# A minibinder for an actinomycete RNA polymerase sigma24 factor

Target, RNA polymerase sigma24 factor from Actinomycetes: MIDLPTVAPPSFAELFAAHHQSMVRLAGLLGADDPEDIAQEAFARLHARWSRLRDDGAAVAYVRSIVCNLTRNRLRHLRLVRLRPPEPPAPARGGEHAVLVAEEHRELLAAVDRLPRRQREALVLRYWLDLSEREIAETMGVSPGSVKTHTSRGLSALGRALKEDS

Starting binder: SREEIDAMLRAAEERPRRVRALFREAAGRPDGSPENQREQLALLIALLKIGFRIYELEKERSQ

Backbone model:
């Protein structure tokens, strides 16, 4: 018998364990002030719809969209009420070719922080997660043409900082 | 020249895959710590530089 059972769909707990840290990282790269809280809320919303999702790919895509939406809404709220001070700079770590020193890139990171949120989302999804234009559009709830525009405008807005950082 | 730009685009489009592979090998640990977040931002910066280079080359090629 070669019947490798099609892996039974993972339980919610298994999906959470497999993807929770990835969603925390995504929220952080999108600028969330409390990425852990964002990820926990996103998985709570996934759990509420768990019975309607048929496979791992749909569940991961869904939670990714929630993380983007929650982070965007959180950042809009923080801007209106100014609840958080700027984050302090981080010390350097790791191998020099594989990992860039955050202090050496402080101005570029500040420029990323100032991007309009949809531009930052498009860049993170494209370059960090290597999603296709169509996958980004689905995640962000916009058209593929809007993704192209957000990506292009985001790179253009960072252009000076990207050139100076090299 | 146009041929030079096309060669640069092909080389640059290969780099994101290589960069991710190298970082994937280096980052074998769960990543909630502030140190790992800083390293993830540095990796994002490297990938953005490659993306910006491709963007510039594509603009130059279409002119």
């Amino acid at each position: 018998m070669i019947d490798l059972p099609t892996v039974a769909p993972p339980s919610f707990a298994e999906l959470f364990a497999a993807h929770h840290q990835s969603m925390v990282r995504l929220a952080g790269l999108l600028g969330a002030d409390d990425p852990e809280d964002i990820a926990q809320e996103a998985f709570a919303r996934l759990h509420a719809r768990w019975s309607r999702l048929r496979d791992d790919g749909a569940a991961v895509a869904y939670v990714r969209s929630i993380v983007c939406n929650l982070t965007r809404n959180r950042l809009r709220h923080l801007r209106l009420v100014r609840l958080r001070p700027p984050e302090p700079p981080a010390p350097a770590r790791g191998g020099e070719h594989a990992v860039l020193v955050a202090e050496e890139h402080r101005e570029l990171l500040a420029a990323v922080d100032r991007l309009p949120r949809r531009q930052r989302e498009a860049l993170v999804l494209r370059y960090w997660l290597d999603l296709s234009e169509r996958e980004i559009a689905e995640t962000m709830g916009v058209s593929p043409g809007s993704v192209k525009t957000h990506t292009s405008r985001g790179l253009s807005a960072l252009g000076r900082a990207l050139k100076e950082d090299s | 020249s146009r041929e030079e730009i096309d060669a640069m685009l092909r080389a640059a489009e290969e780099r994101p895959r290589r960069v991710r592979a190298l970082f994937r090998e280096a980052a074998g640990r769960p990543d909630g710590s502030p140190e790992n977040q800083r390293e993830q931002l540095a990796l994002l910066i490297a990938l953005l530089k490659i993306g910006f280079r491709i963007y510039e080359l594509e603009k130059e090629r279409s002119q």

All structures and changes in binding described here were computed, not measured in the laboratory.

## Helix 1 and the start of helix 2

The first step, R20E, was predicted to weaken the interface. Arg20, in the binder's first helix, had formed a salt bridge with target Asp130 and a hydrogen bond to the backbone of target Tyr127, despite lying near the positive Arg126. The variant could not be placed reliably, plausibly because glutamate would repel Asp130. The starting design remained the incumbent.

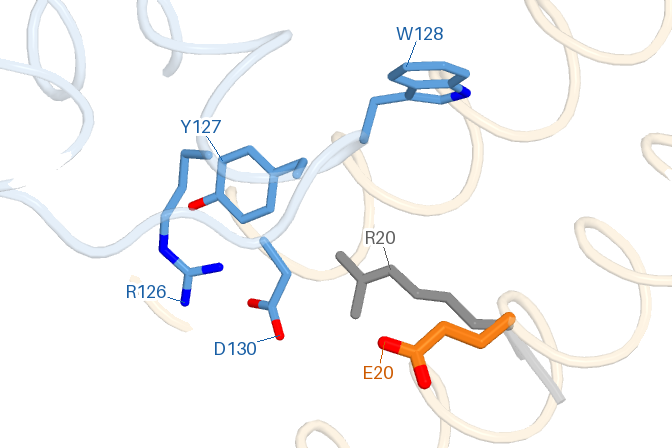
R20E beside target Arg126, Tyr127 and Asp130, with the old side chain gray, the new one orange and target residues blue. Here and below, any dashes link polar atoms that lie close in one sampled model; a bond that most other predictions lack is treated as absent in the text.

With Q37Y in the sequence, predicted affinity was higher. Gln37, early in the binder's second helix, had made no persistent contact. Tyrosine lay against target Arg25, Glu96, His97, Leu100 and Trp128 and hydrogen-bonded to His97, as suits a broad ring with a polar tip. The binder also shifted, adding contacts that included a backbone hydrogen bond from its Ser33 to target Arg25. This variant became the incumbent.

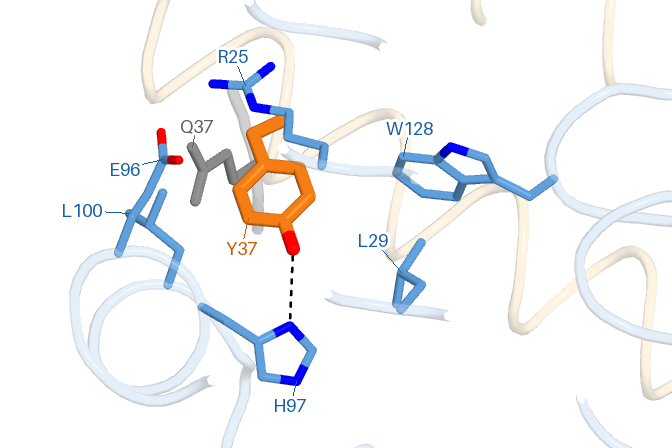
Q37Y near target Arg25, His97, Leu100 and Trp128, with the old binder laid onto the new pose.

## The binding face of helix 2

Between the incumbent and the L44T variant, the better predicted binder was the incumbent. Threonine still touched target Tyr127 and Trp128, as leucine had, but the binder moved and lost the hydrogen bonds made by its Ser33 and Tyr37. A short, polar side chain probably supported this aromatic patch less well.

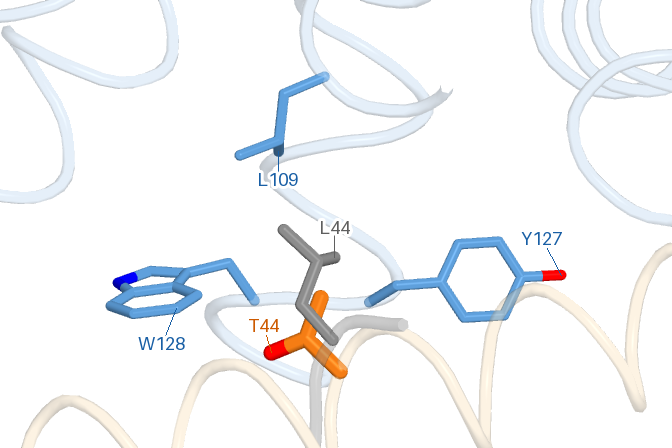
L44T beside target Leu109, Tyr127 and Trp128.

Y37Q/L48W/F52H made the modelled binder hold far less tightly, leaving no dependable placement. Binder Leu48 had rested on target Leu123 and Tyr127, and binder Phe52 on target Leu155, Gly159, Leu162 and Lys163. Since the starting design had docked with Gln37, that reversion alone was an unlikely explanation. Crowding by tryptophan or the polarity of histidine may have contributed.

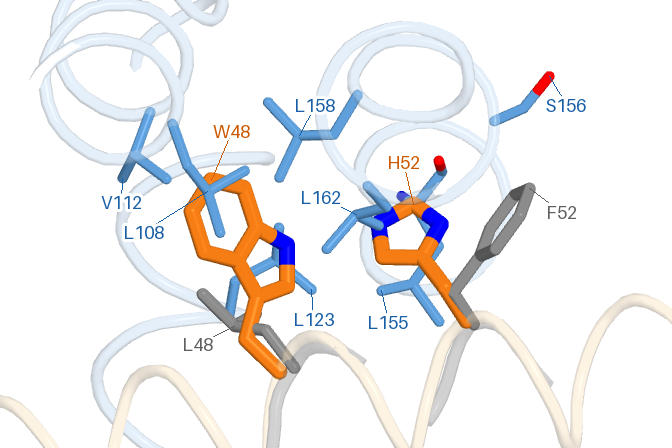
L48W and F52H near target Leu123, Leu155 and Leu162, with the variant laid onto the earlier design's pose.

According to the model, Y37W/L47V greatly weakened the interface, and no convincing complex formed. Tryptophan removed the hydroxyl of binder Tyr37 and added bulk, while valine shortened a side chain that had reached target Tyr127. Either replacement could have been responsible.

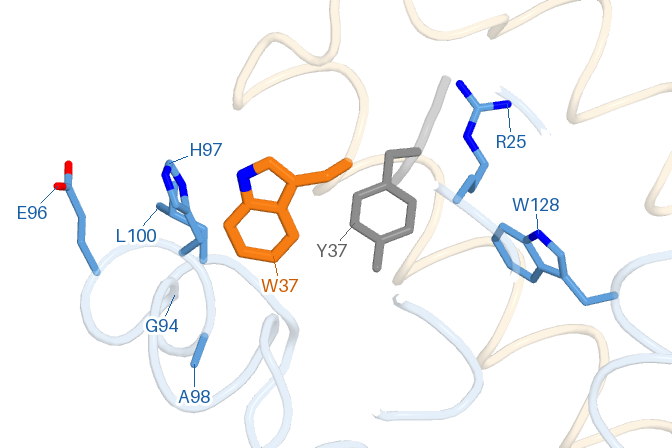
Y37W among target Arg25, Glu96, His97, Leu100 and Trp128.

Once S33Y/I45Y/F52T was introduced, expected affinity fell. In the binder's loop, Tyr33 reached target Arg25 and Trp128. Tyr45 hydrogen-bonded to target Glu104 but lacked isoleucine's contact with Leu109, and Thr52 touched only target Leu158 in place of phenylalanine's broad patch. The binder shifted, and its Arg20 lost the salt bridge to Asp130. The new contacts apparently did not repay these losses, although no single replacement could be blamed.

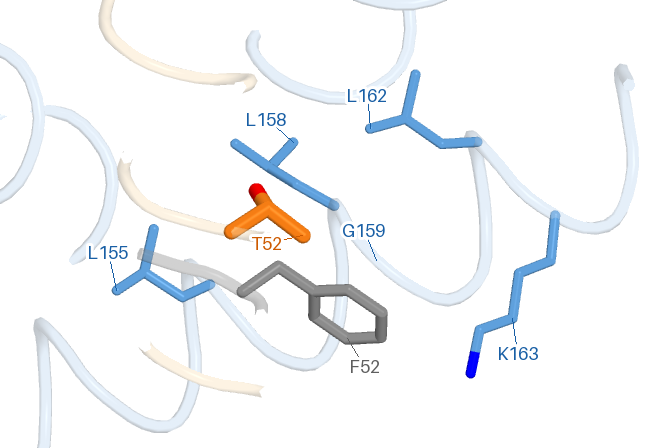
F52T beside target Leu155, Leu158, Gly159, Leu162 and Lys163.

## The salt bridge and the hydrophobic center

Against the R20Y variant, the incumbent was by far the better predicted binder. Tyrosine could not reproduce arginine's salt bridge to target Asp130, and the variant found no reliable position. Together with R20E, this suggested that the positive charge at binder position 20 mattered.

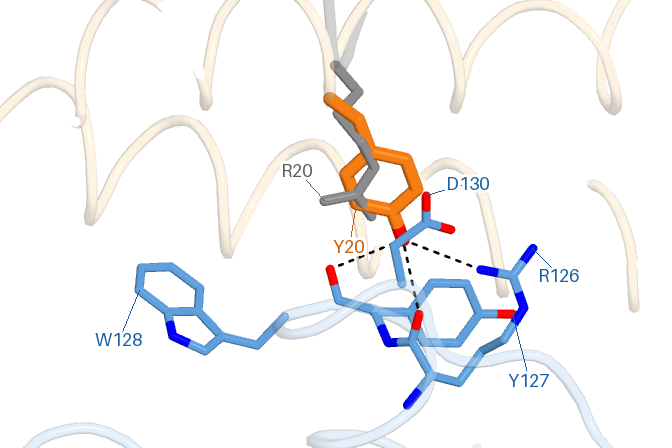
R20Y beside target Arg126, Tyr127 and Asp130.

P34M/I45L was predicted to loosen binding greatly, with no credible docking. Binder Pro34, at the start of helix 2, had touched target Leu100, and binder Ile45 had fitted against target His105, Leu108 and Leu109. Both replacements were hydrophobic, so a change in shape or backbone rigidity may have been responsible, but the contacts did not settle this.

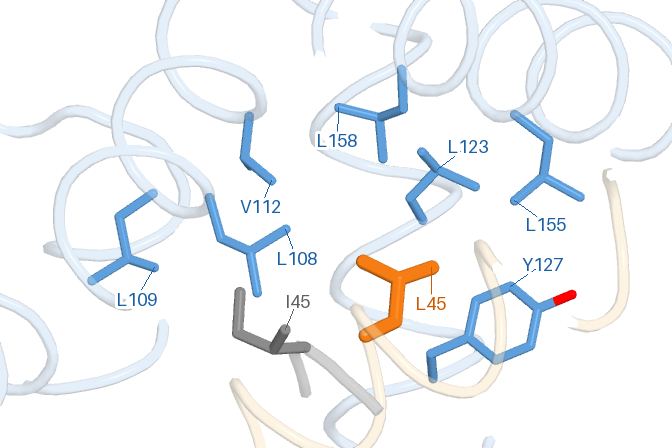
I45L near target Leu108, Leu109, Val112 and Leu123.

The model indicated that L47A/K49A severely weakened the interface, leaving the binder's position uncertain. Binder Leu47 had covered target Tyr127, while binder Lys49 had touched target Asp165 and hydrogen-bonded to its backbone. Alanine was probably too short for either role, though the two effects were not separated.

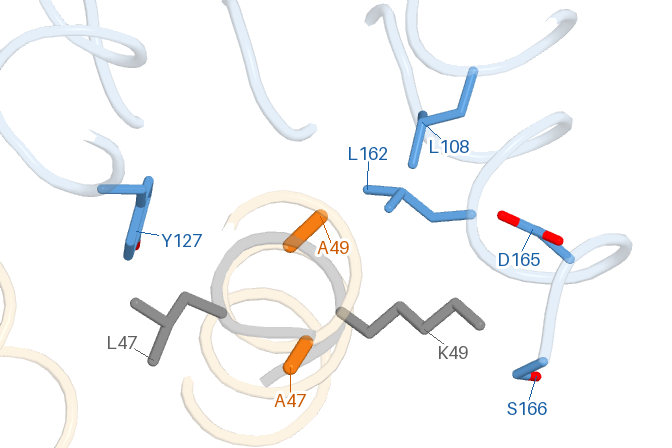
K49A and L47A near target Tyr127, Leu162 and Asp165, with the variant laid onto the earlier design's pose.

With L48F alone, computed affinity was much lower and no dependable complex emerged. The space that leucine occupied against target Leu123 and Tyr127 seemed unable to accept a rigid ring, a reading consistent with the earlier variant containing L48W.

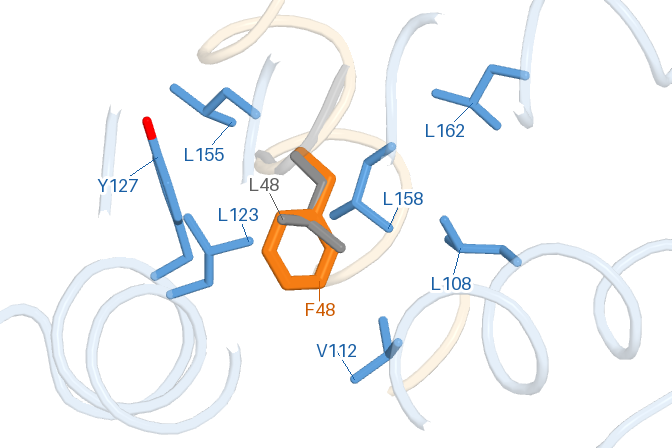
L48F among target Val112, Leu123, Tyr127 and Leu155.

Comparing Y37N with the incumbent, the prediction strongly favored the incumbent. Asparagine was presumably too small to span target Arg25, His97, Leu100 and Trp128 as tyrosine had. That did not explain why this variant lacked a reliable placement when the original glutamine had allowed one.

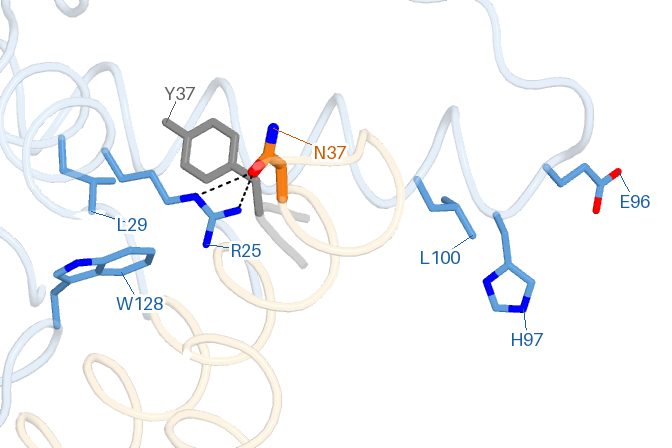
Y37N beside target Arg25, His97, Leu100 and Trp128.

L44F/F52Y made the binder grip more tightly in the model. Binder Phe44 kept leucine's contacts with target Tyr127 and Trp128 and also reached Val124, while binder Tyr52 retained the same partners as phenylalanine. Elsewhere, binder Phe23 met target Trp128, binder Leu41 met Leu109, and binder Gln40 hydrogen-bonded to Arg25. Fuller packing at position 44 would fit the opposite result with threonine, but neither replacement was tested alone. Both were carried into the new incumbent.

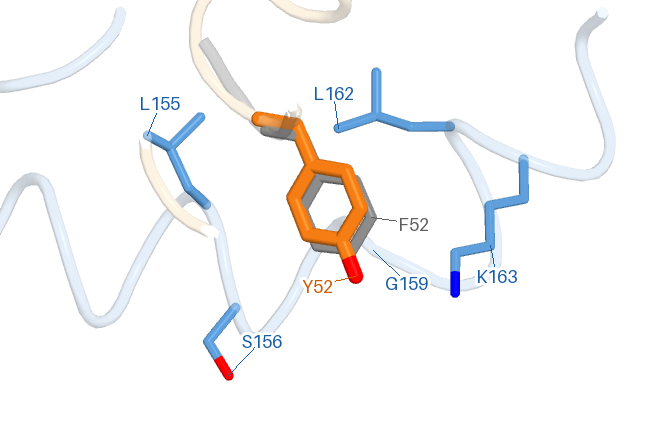
F52Y against target Leu155, Gly159, Leu162 and Lys163.

## The rim of the interface

The model indicated that A42I left the interface about as strong as before. Ala42, in the binder's second helix, had no regular partner, and isoleucine only grazed target Val101 and His105, probably burying little surface. The incumbent was retained.

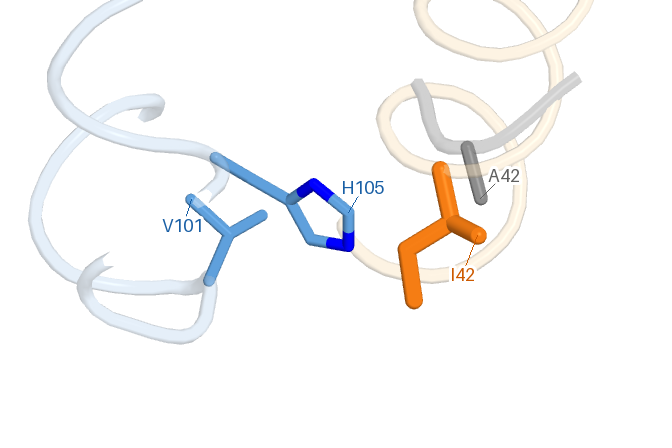
A42I near target Val101 and His105.

After F23Q, predicted affinity was lower. Glutamine in the binder's first helix still touched target Trp128, but an amide was probably a poorer partner for the indole than a phenyl ring. The recently gained contacts of binder Gln40 and Leu41 also disappeared.

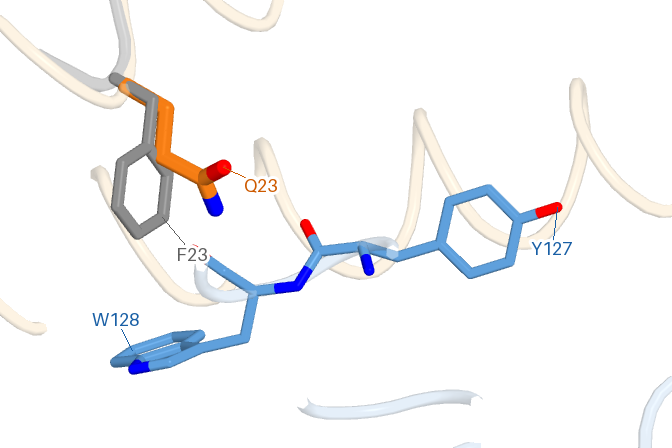
F23Q beside target Tyr127 and Trp128.

Of the incumbent and G32H/Q40M/A42I, the better predicted binder was the variant. Gly32 in the binder's loop had only brushed the target, whereas His32 rested on target Gln21 and made a backbone hydrogen bond to Arg25. Binder Met40 gave up glutamine's hydrogen bond to Arg25 but stayed against Trp128, a suitable neighbor for a nonpolar chain. Ile42 remained marginal and had been neutral alone, which pointed toward the other replacements without distinguishing them. All three entered the incumbent.

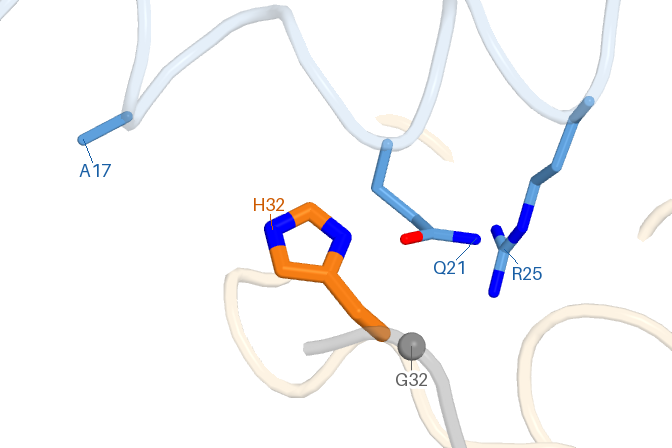
G32H near target Ala17, Gln21 and Arg25.

P16M was computed to tighten binding. Pro16, in the binder's first helix, had made no lasting contact, whereas methionine reached target Tyr127. Its flexible, nonpolar chain probably covered more of that ring, and removing a proline may also have helped the helix. The replacement was kept.

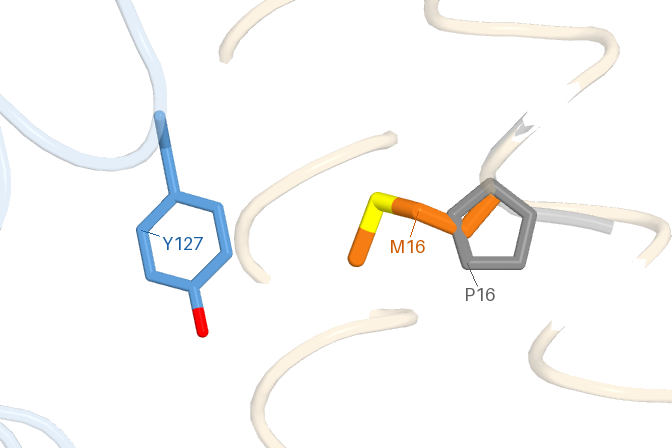
P16M beside target Tyr127.

## What the target favors

The best design combined P16M/G32H/Q37Y/Q40M/A42I/L44F/F52Y and was predicted to bind far better than the starting binder, with a confidently modelled interface.

Its sequence was: SREEIDAMLRAAEERMRRVRALFREAAGRPDHSPENYREMLILFIALLKIGYRIYELEKERSQ

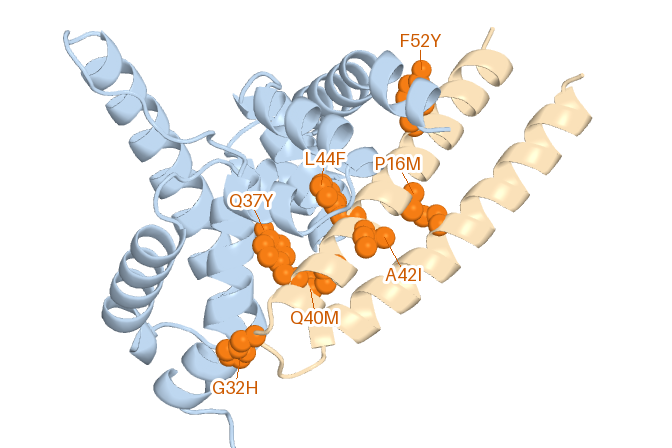
The whole final complex, with the target pale blue, the binder pale orange and side chains that differ from the start as orange spheres.

The predictions favored hydrophobic cover for target Tyr127 and Trp128, supplied by binder Met16, Phe23, Met40, Leu41, Phe44, Leu47 and Leu48. They also favored tyrosine at binder position 37, against target Arg25, His97, Leu100 and Trp128, and arginine at position 20, paired with target Asp130. With less direct evidence, they supported isoleucine at 45 against target Leu108 and Leu109, lysine at 49 near Asp165, and an aromatic ring at 52 against Leu155 and Leu162.

The predictions argued against losing the positive charge at binder position 20, placing smaller polar side chains at 23, 37 or 44, and introducing a ring at 48. Added bulk appeared most useful where it reached an available target surface, as at 16 and 37, and made little difference at 42, where it hardly met the target.